The chemical problem at this site was to cover hydrophobic and aromatic side chains while accommodating the arginines and polar backbone scattered among them. The surface, made of helix, strand and loop, belonged to the medium/long-chain acyl-CoA thioesterase YigI from Paracoccaceae, and the binder was a 117-residue nanobody. Every structure and every effect on binding described here was computed, not measured.

Target sequence: MEFDPNLPWRTIHGHGFNAHVGPVSFARVSDSEWRFFLDIEAHHINIGGVCHGGVSLTLADIGMGSGAYAAGGNRPCTTIQMDAHFIAAAKKGQRLLGAARLVRATHELAFMECELHAGGRQTLRASGVWKYLSPRKG

Starting nanobody: QVQLVESGGGLVQPGGSLRLSCAASRSTISFYIVGWYRQAPGKERESVASHNFLLGAKYADSVKGRFTISRDNAKNTVYLQMNSLKPEDTAVYYCTTTEYVFEDKSWGQGTQVTVSS

Here is the predicted structure of the unmutated complex.
């Protein structure tokens, strides 16, 4: 999977924790597929000199969660469950590129999958479940 | 893209009350963060109140206890109840909505509030 600069990229700046991790670029490819990325910088690196697994998990969560949001017609949702396999390391200066897809949506849930890639190599695969939120009464 | 139209502004004496309304169209705003900003002549636009659909309302210190933001999702409308109005509340008031994920912000055209004897 390679970076495509011609996709309709939008930036998720976020607040709080997401802003601390850094901006995530996000683009819709189809009704059920999205691309996203984060550029790996010095503050993402663990003591071993590679991208922290928590950064990769956060990116996967944002990418799949934003896909679920869009799939539900811009409905806020929250992470119920996520699993991940850490396959290879990513390094400072690399673009950590993600692909998310919708597996299935119900009225209340979205089932999502994603992969992360860096340096032409898959670094992570993940899946999870998101629950759509309801507006506060009153 | 959300379209926002404010109404309810006008001239009021100090100590009086006004209720501003903001009708939204082209999108349902139930899941948006909504808010009111104001801009007095020669000053920068400032946040007055916001309402997060999950967390509730927040207010600027200058209006806390006097202003109340609310929304009616069935009518796709946001309100600002302004009580105990002061001359320094004189401004153009703008309704705003912010999309939850991408934070796209929409603005109304504004409604004038003038607090004067």

Numbering runs sequentially along each chain, with no antibody scheme. At the start, the binder's Phe31 in CDR1 and Phe53 and Leu54 in CDR2 lay against target loops around Pro76 and Leu133. CDR3, from Glu99 to Asp104, covered the target's Arg10, Ile12, His15, Phe26 and Tyr69. Each design was compared with the parent sequence, meaning the best one up to that point.

Introducing p.Phe53Gly and p.Glu99Asn gave a large decline in predicted binding. Phe53 had rested on target Pro76 and made a backbone hydrogen bond with Arg136, while Glu99 had hydrogen-bonded to target Tyr69. The variant could not be placed reliably. Removing a ring and a charge may have weakened both ends of the interface.

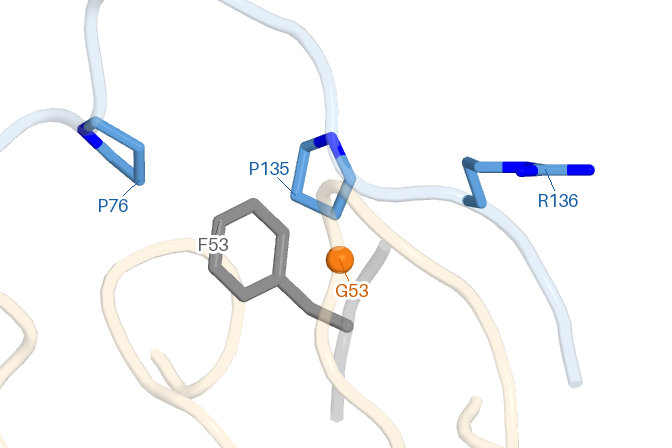
The p.Phe53Gly mutation near target Pro76, Pro135 and Arg136, with the old side chain gray, the new one orange and target residues blue. Throughout, dashed lines are the polar contacts of just the one model drawn; the description keeps to bonds found in a majority of the models.

In terms of predicted binding, p.Phe31Tyr, p.Phe53Tyr and p.Val101Trp were a large improvement over the parent sequence. Val101 had touched target Ile12 and Tyr69, whereas tryptophan lay against Gly65, Ser66, Tyr69 and Cys77 and hydrogen-bonded to Ser66. Small helix residues plausibly left room for the broad indole. Tyr31 kept target Arg75 and Pro76, and Tyr53 added Pro135 and a hydrogen bond to the Leu133 backbone. The binder's Glu99 also gained a salt bridge to target Arg10. The credit could not be divided, and all three mutations were carried forward.

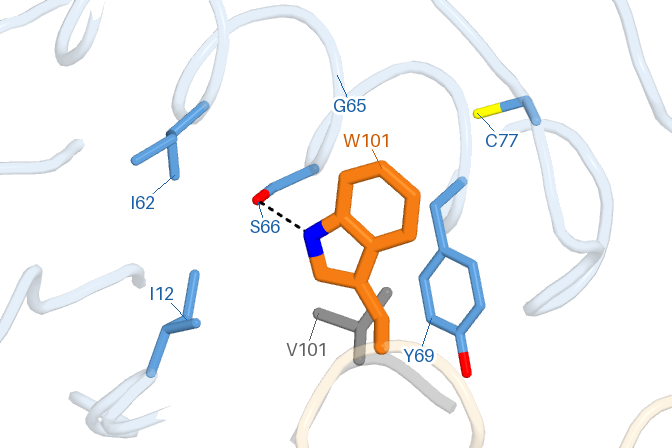
The p.Val101Trp mutation among target Ile12, Gly65, Ser66, Tyr69 and Cys77.

In the variant with p.Tyr31Leu, p.Leu55Met and p.Tyr100Asn, modelled recognition of the target was much poorer. Tyr31 and Tyr100 had both leaned on target Pro76, the latter also on Tyr69, while Leu55 had no stable partner. No dependable complex emerged. Aromatic faces pack well against proline, so losing two was the likeliest cause.

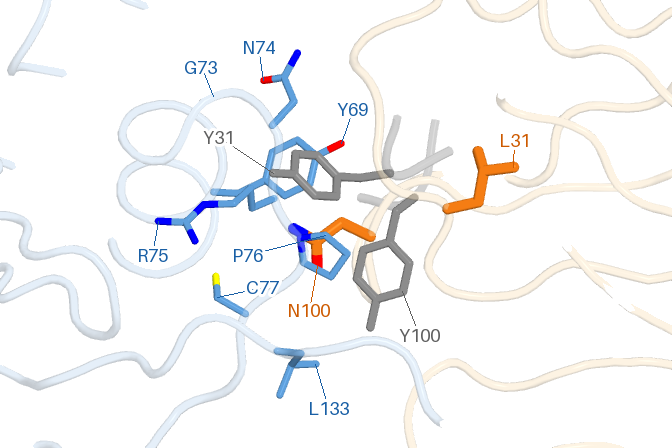
The p.Tyr100Asn and p.Tyr31Leu mutations beside target Tyr69, Arg75 and Pro76.

The predicted outcome of p.Tyr31Thr, p.Leu54Val and p.Glu103His for target engagement was essentially no change. Thr31 gave up target Arg75 but kept Pro76 and hydrogen-bonded to the Asn74 backbone. Val54 held target Leu133, losing Ser134 but gaining a backbone hydrogen bond to Arg136. His103 still touched target His15, without glutamate's hydrogen bond. New polar contacts may have offset the lost ones. The parent sequence stayed.

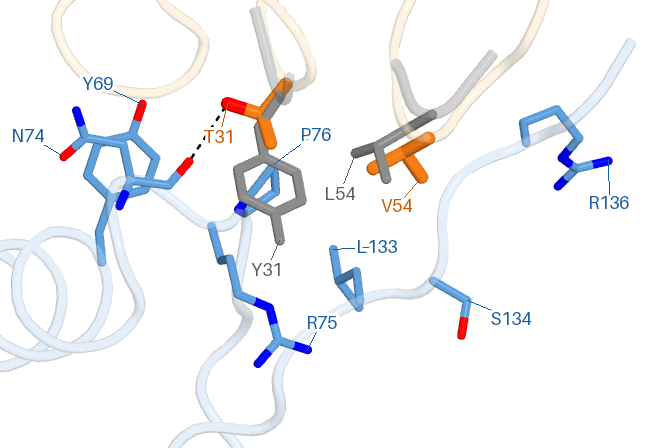
The p.Tyr31Thr and p.Leu54Val mutations near target Asn74, Pro76, Leu133 and Arg136.

The variant carrying p.Tyr53Leu, p.Leu55Gly and p.Phe102Leu was expected to lose much of its affinity. Tyr53 had covered target Pro76 and Pro135, and Phe102 had spanned target Arg10, Ile12, Phe26 and Tyr69. With the binding mode now uncertain, one could only infer that leucine replaced these flat rings poorly, or that glycine loosened CDR2.

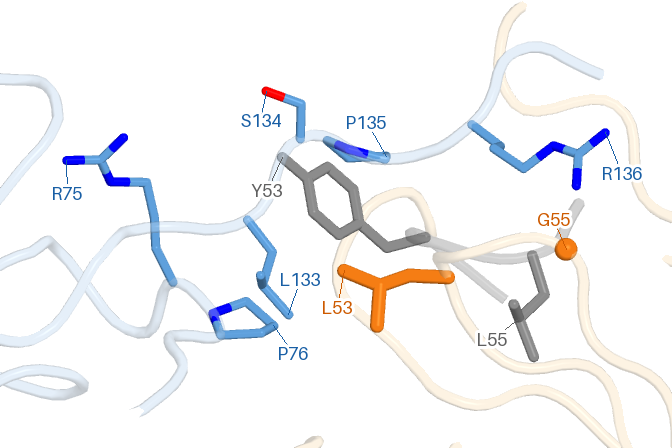
The p.Tyr53Leu and p.Leu55Gly mutations near target Pro76, Leu133 and Pro135.

Under p.Tyr32Asp and p.Tyr53Trp, computed affinity moved sharply downward. Tyr32 in CDR1 had only grazed target Asn74, and aspartate found no partner. Trp53 spread over target Pro76 and Leu133 through Pro135 but lacked tyrosine's hydrogen bond. The binder also lost the contact from Leu54 to target Leu133 and the Glu99 salt bridge. The larger ring may have displaced its neighbour, although the new negative charge could also have contributed.

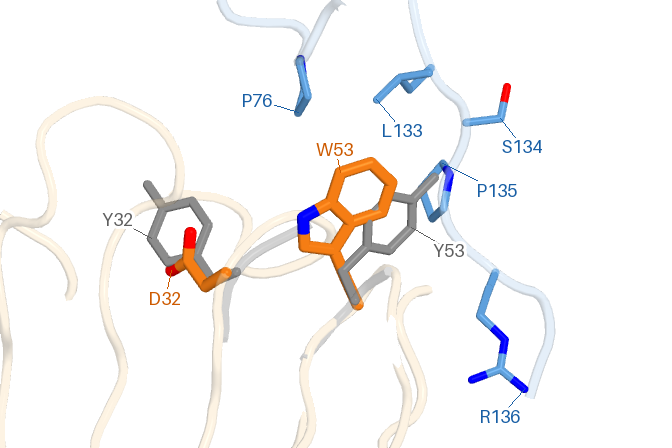
The p.Tyr53Trp and p.Tyr32Asp mutations with target Pro76 and Leu133 through Arg136, the old binder overlaid on the new pose.

Introducing p.Tyr31Lys, p.Tyr53Leu and p.Glu99Asp brought a steep decline in predicted binding. The two tyrosines had flanked target Pro76, and Glu99 had reached target Arg10 and Tyr69. No trustworthy arrangement was found. Lysine near target Arg75 may have been repelled, and leucine again took away the ring at position 53.

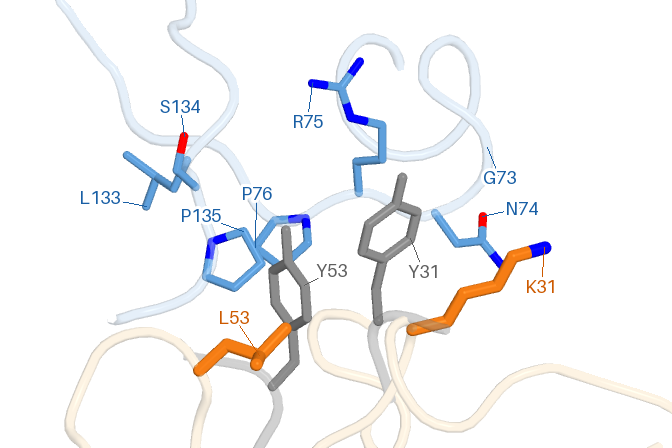
The p.Tyr53Leu and p.Tyr31Lys mutations around target Arg75, Pro76 and Pro135.

For modelled binding, p.Tyr53His, p.Leu54Phe and p.Asp104Ile were a long step backward from the parent sequence. They altered both CDR2 residues lying along target Leu133 through Pro135 and removed the carboxylate paired with target Arg10. Isoleucine cannot form that salt bridge, but without a credible complex the damage could not be traced to one mutation.

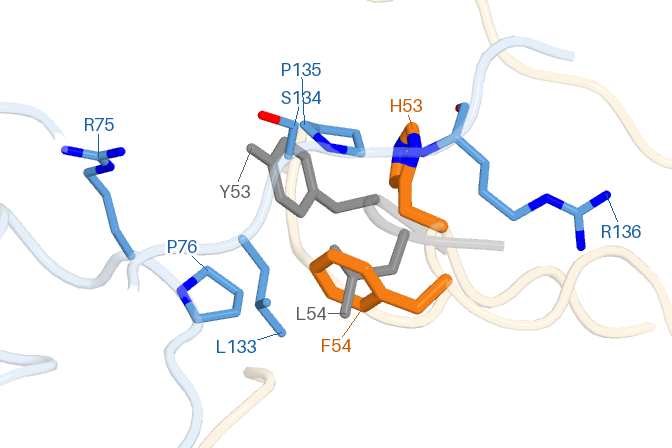
The p.Tyr53His and p.Leu54Phe mutations beside target Pro76, Leu133, Ser134 and Pro135.

With p.Tyr100Phe and p.Glu103His, predicted recognition of the target was poorer. Phe100 kept tyrosine's contacts with target Tyr69 and Pro76, but His103 lost target His15, and the binder's Glu99 lost its salt bridge. Because His103 had been tolerated in another combination, the missing hydroxyl at position 100 was a suspect, though the contacts showed no role for it.

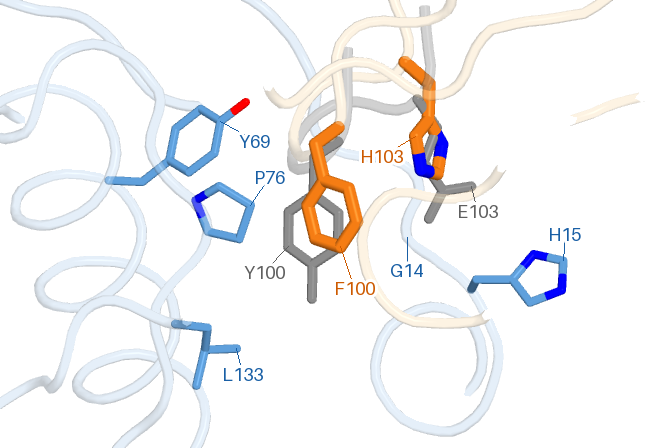
The p.Tyr100Phe and p.Glu103His mutations near target His15, Tyr69 and Pro76.

The computed outcome of p.Ile29Leu, p.Tyr31Phe and p.Trp101Val for engagement was a large loss. Position 29 stayed off the target, and Phe31 kept target Arg75 and Pro76 while adding Pro135. Val101 fell back on target Ile12 and Tyr69, giving up Gly65, Cys77 and the Ser66 hydrogen bond, and the binder's Phe102 lost Tyr69. Uncovering the helix seemed the main cost.

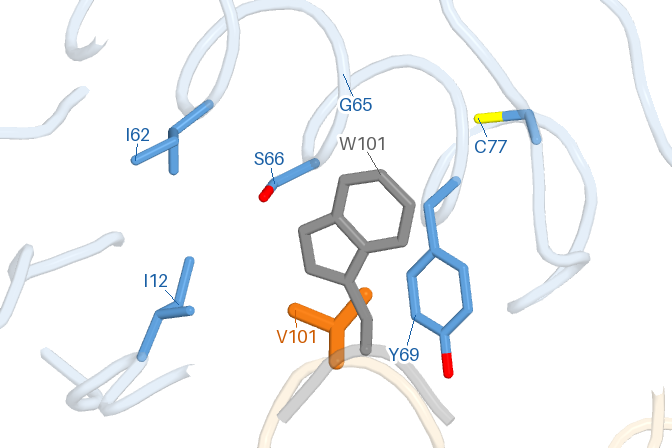
The p.Trp101Val mutation among target Ile12, Gly65, Ser66, Tyr69 and Cys77.

The variant with p.Tyr32Lys, p.Leu55Arg and p.Glu99Asp was predicted to gain affinity. Neither new basic residue held a steady contact. The shorter Asp99 kept its packing and hydrogen bond with target Tyr69 but no longer reached Arg10, while the binder's Tyr31 picked up target Asn74. These contacts did not readily explain the gain, but they suggested that the salt bridge from position 99 was dispensable. All three mutations entered the parent sequence.

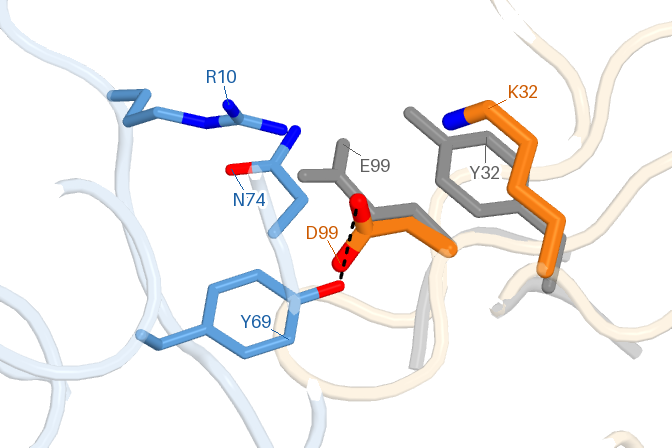
The p.Glu99Asp and p.Tyr32Lys mutations with target Arg10, Tyr69 and Asn74.

Under p.Trp101Leu and p.Glu103Gly, predicted affinity dropped steeply. The binder shifted, with Leu101 keeping target Ser66 and Tyr69 but trading Gly65 and Cys77 for Ile12, Phe26 and a backbone hydrogen bond with His13. Gly103 lost target His15, and the binder's Asp99 and Phe102 stopped packing against Tyr69. Leucine apparently could not hold CDR3 on the helix as the indole had, and glycine may have added flexibility.

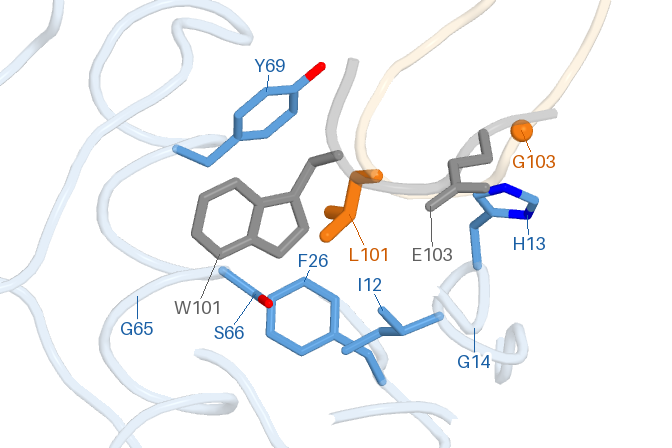
The p.Trp101Leu and p.Glu103Gly mutations near target Ile12, His13, Phe26, Ser66 and Tyr69.

Introducing p.Tyr31Phe and p.Trp101Val led to a decline in modelled binding. Phe31 retained target Asn74, Arg75 and Pro76. Val101 again retreated to target Ile12 and Tyr69, and the binder's Phe102 again lost Tyr69. With the contacts at position 31 unchanged, the missing tryptophan was the more plausible cause.

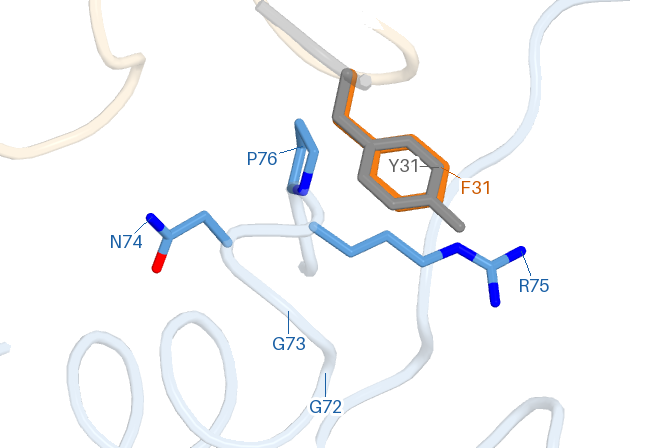
The p.Tyr31Phe mutation against target Asn74, Arg75 and Pro76.

In predicted binding, p.Tyr53Phe and p.Trp101Val were a major step backward from the parent sequence. Val101 gave up the same helix contacts as before. Phe53 kept both target prolines and added Leu133, Ser134 and a backbone hydrogen bond with Arg136, but the binder's Tyr31 lost target Asn74 and Leu54 lost Ser134. The steeper fall than in the preceding design hinted that the hydroxyl mattered more at 53 than at 31, although Tyr53 showed no hydrogen bond in this parent sequence.

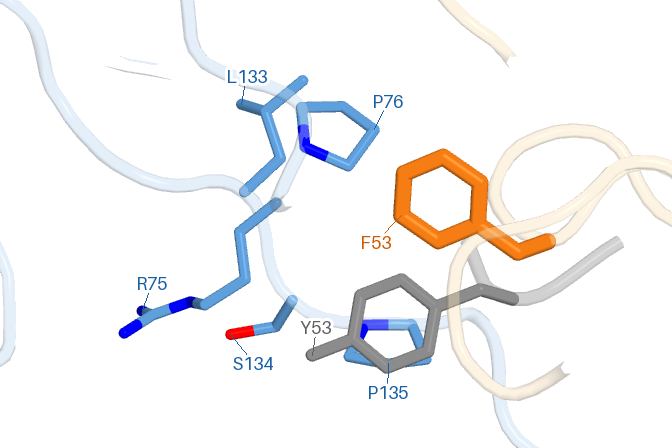
The p.Tyr53Phe mutation beside target Pro76, Leu133, Ser134 and Pro135.

In the variant bearing p.Tyr31Val, p.Phe102Leu and p.Asp104Ile, computed recognition was far poorer. Tyr31 had covered target Asn74 through Pro76, while Phe102 and Asp104 had both engaged target Arg10, by packing and by charge respectively. The complex was too uncertain to interpret, but three aliphatic side chains probably could not substitute for two rings and an ion pair.

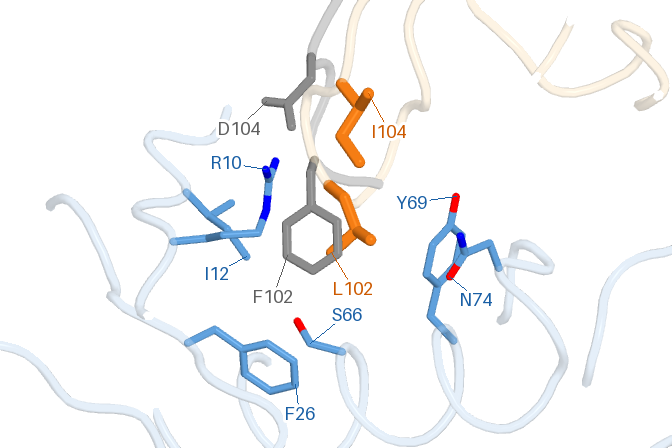
The p.Phe102Leu and p.Asp104Ile mutations near target Arg10, Ile12, Phe26 and Tyr69.

The predicted outcome of p.Tyr53Glu, p.Asp99Leu and p.Asp104Thr for engagement was a heavy loss. They put a charge where a ring had met target Pro76 and Pro135, and removed the carboxylates serving target Tyr69 and Arg10. The binder found no convincing position, and any of the three could have been responsible.

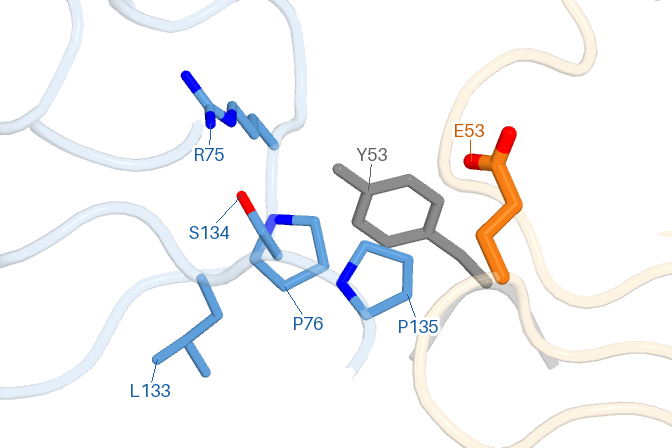
The p.Tyr53Glu mutation near target Pro76 and Pro135, with the variant overlaid on the earlier design's pose.

The variant with p.Ser30Lys and p.Glu103Gln was expected to gain affinity. Position 30 in CDR1 had no stable target contact before or after. Gln103 gave up glutamate's packing and hydrogen bond with target His15, while the binder's Tyr53 gained target Ser134. The contacts offered little explanation. As in the previous gain, the binder became more positive, but a charge effect remained conjecture. Both mutations were kept.

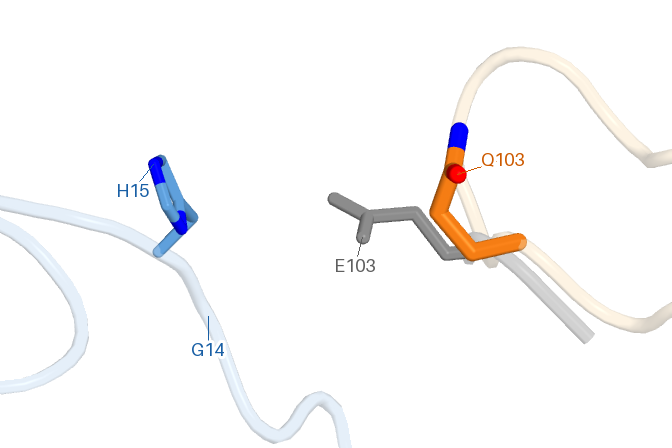
The p.Glu103Gln mutation beside target Gly14 and His15.

That design was the best overall, with a confidently modelled interface and far better predicted binding than the start. It carried p.Ser30Lys, p.Phe31Tyr, p.Tyr32Lys, p.Phe53Tyr, p.Leu55Arg, p.Glu99Asp, p.Val101Trp and p.Glu103Gln.

Final nanobody: QVQLVESGGGLVQPGGSLRLSCAASRSTIKYKIVGWYRQAPGKERESVASHNYLRGAKYADSVKGRFTISRDNAKNTVYLQMNSLKPEDTAVYYCTTTDYWFQDKSWGQGTQVTVSS

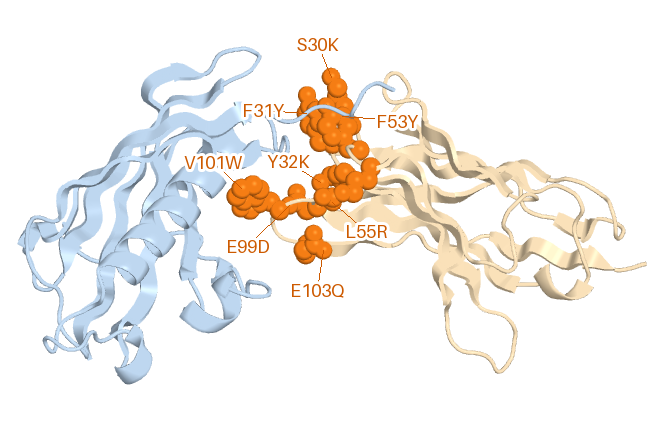
The whole final complex, with the target pale blue, the binder pale orange and side chains differing from the start as orange spheres.

The predictions favored an aromatic interface with a few polar anchors, although no mutation was tested alone. The clearest preference was for tryptophan at binder position 101, covering target Gly65, Ser66, Tyr69 and Cys77 and hydrogen-bonding to Ser66. Around it, they favored Tyr100 against target Tyr69 and Pro76, and Phe102 across target Arg10, Ile12, Phe26 and Tyr69. On the target's loops, they favored Tyr53 against Pro76 and Pro135, an aliphatic residue at 54 against Leu133, and Tyr31 along Asn74 through Pro76, though threonine was tolerated at 31 in one combination. The favored anchors were a carboxylate at 99 for target Tyr69 and Asp104 for target Arg10. Binder positions 30, 32 and 55 accepted basic residues, and position 103 did not need target His15. The predictions argued against shrinking Trp101, replacing Tyr53 even with another ring, giving up the aromatics at 100 and 102, or removing the acids at 99 and 104.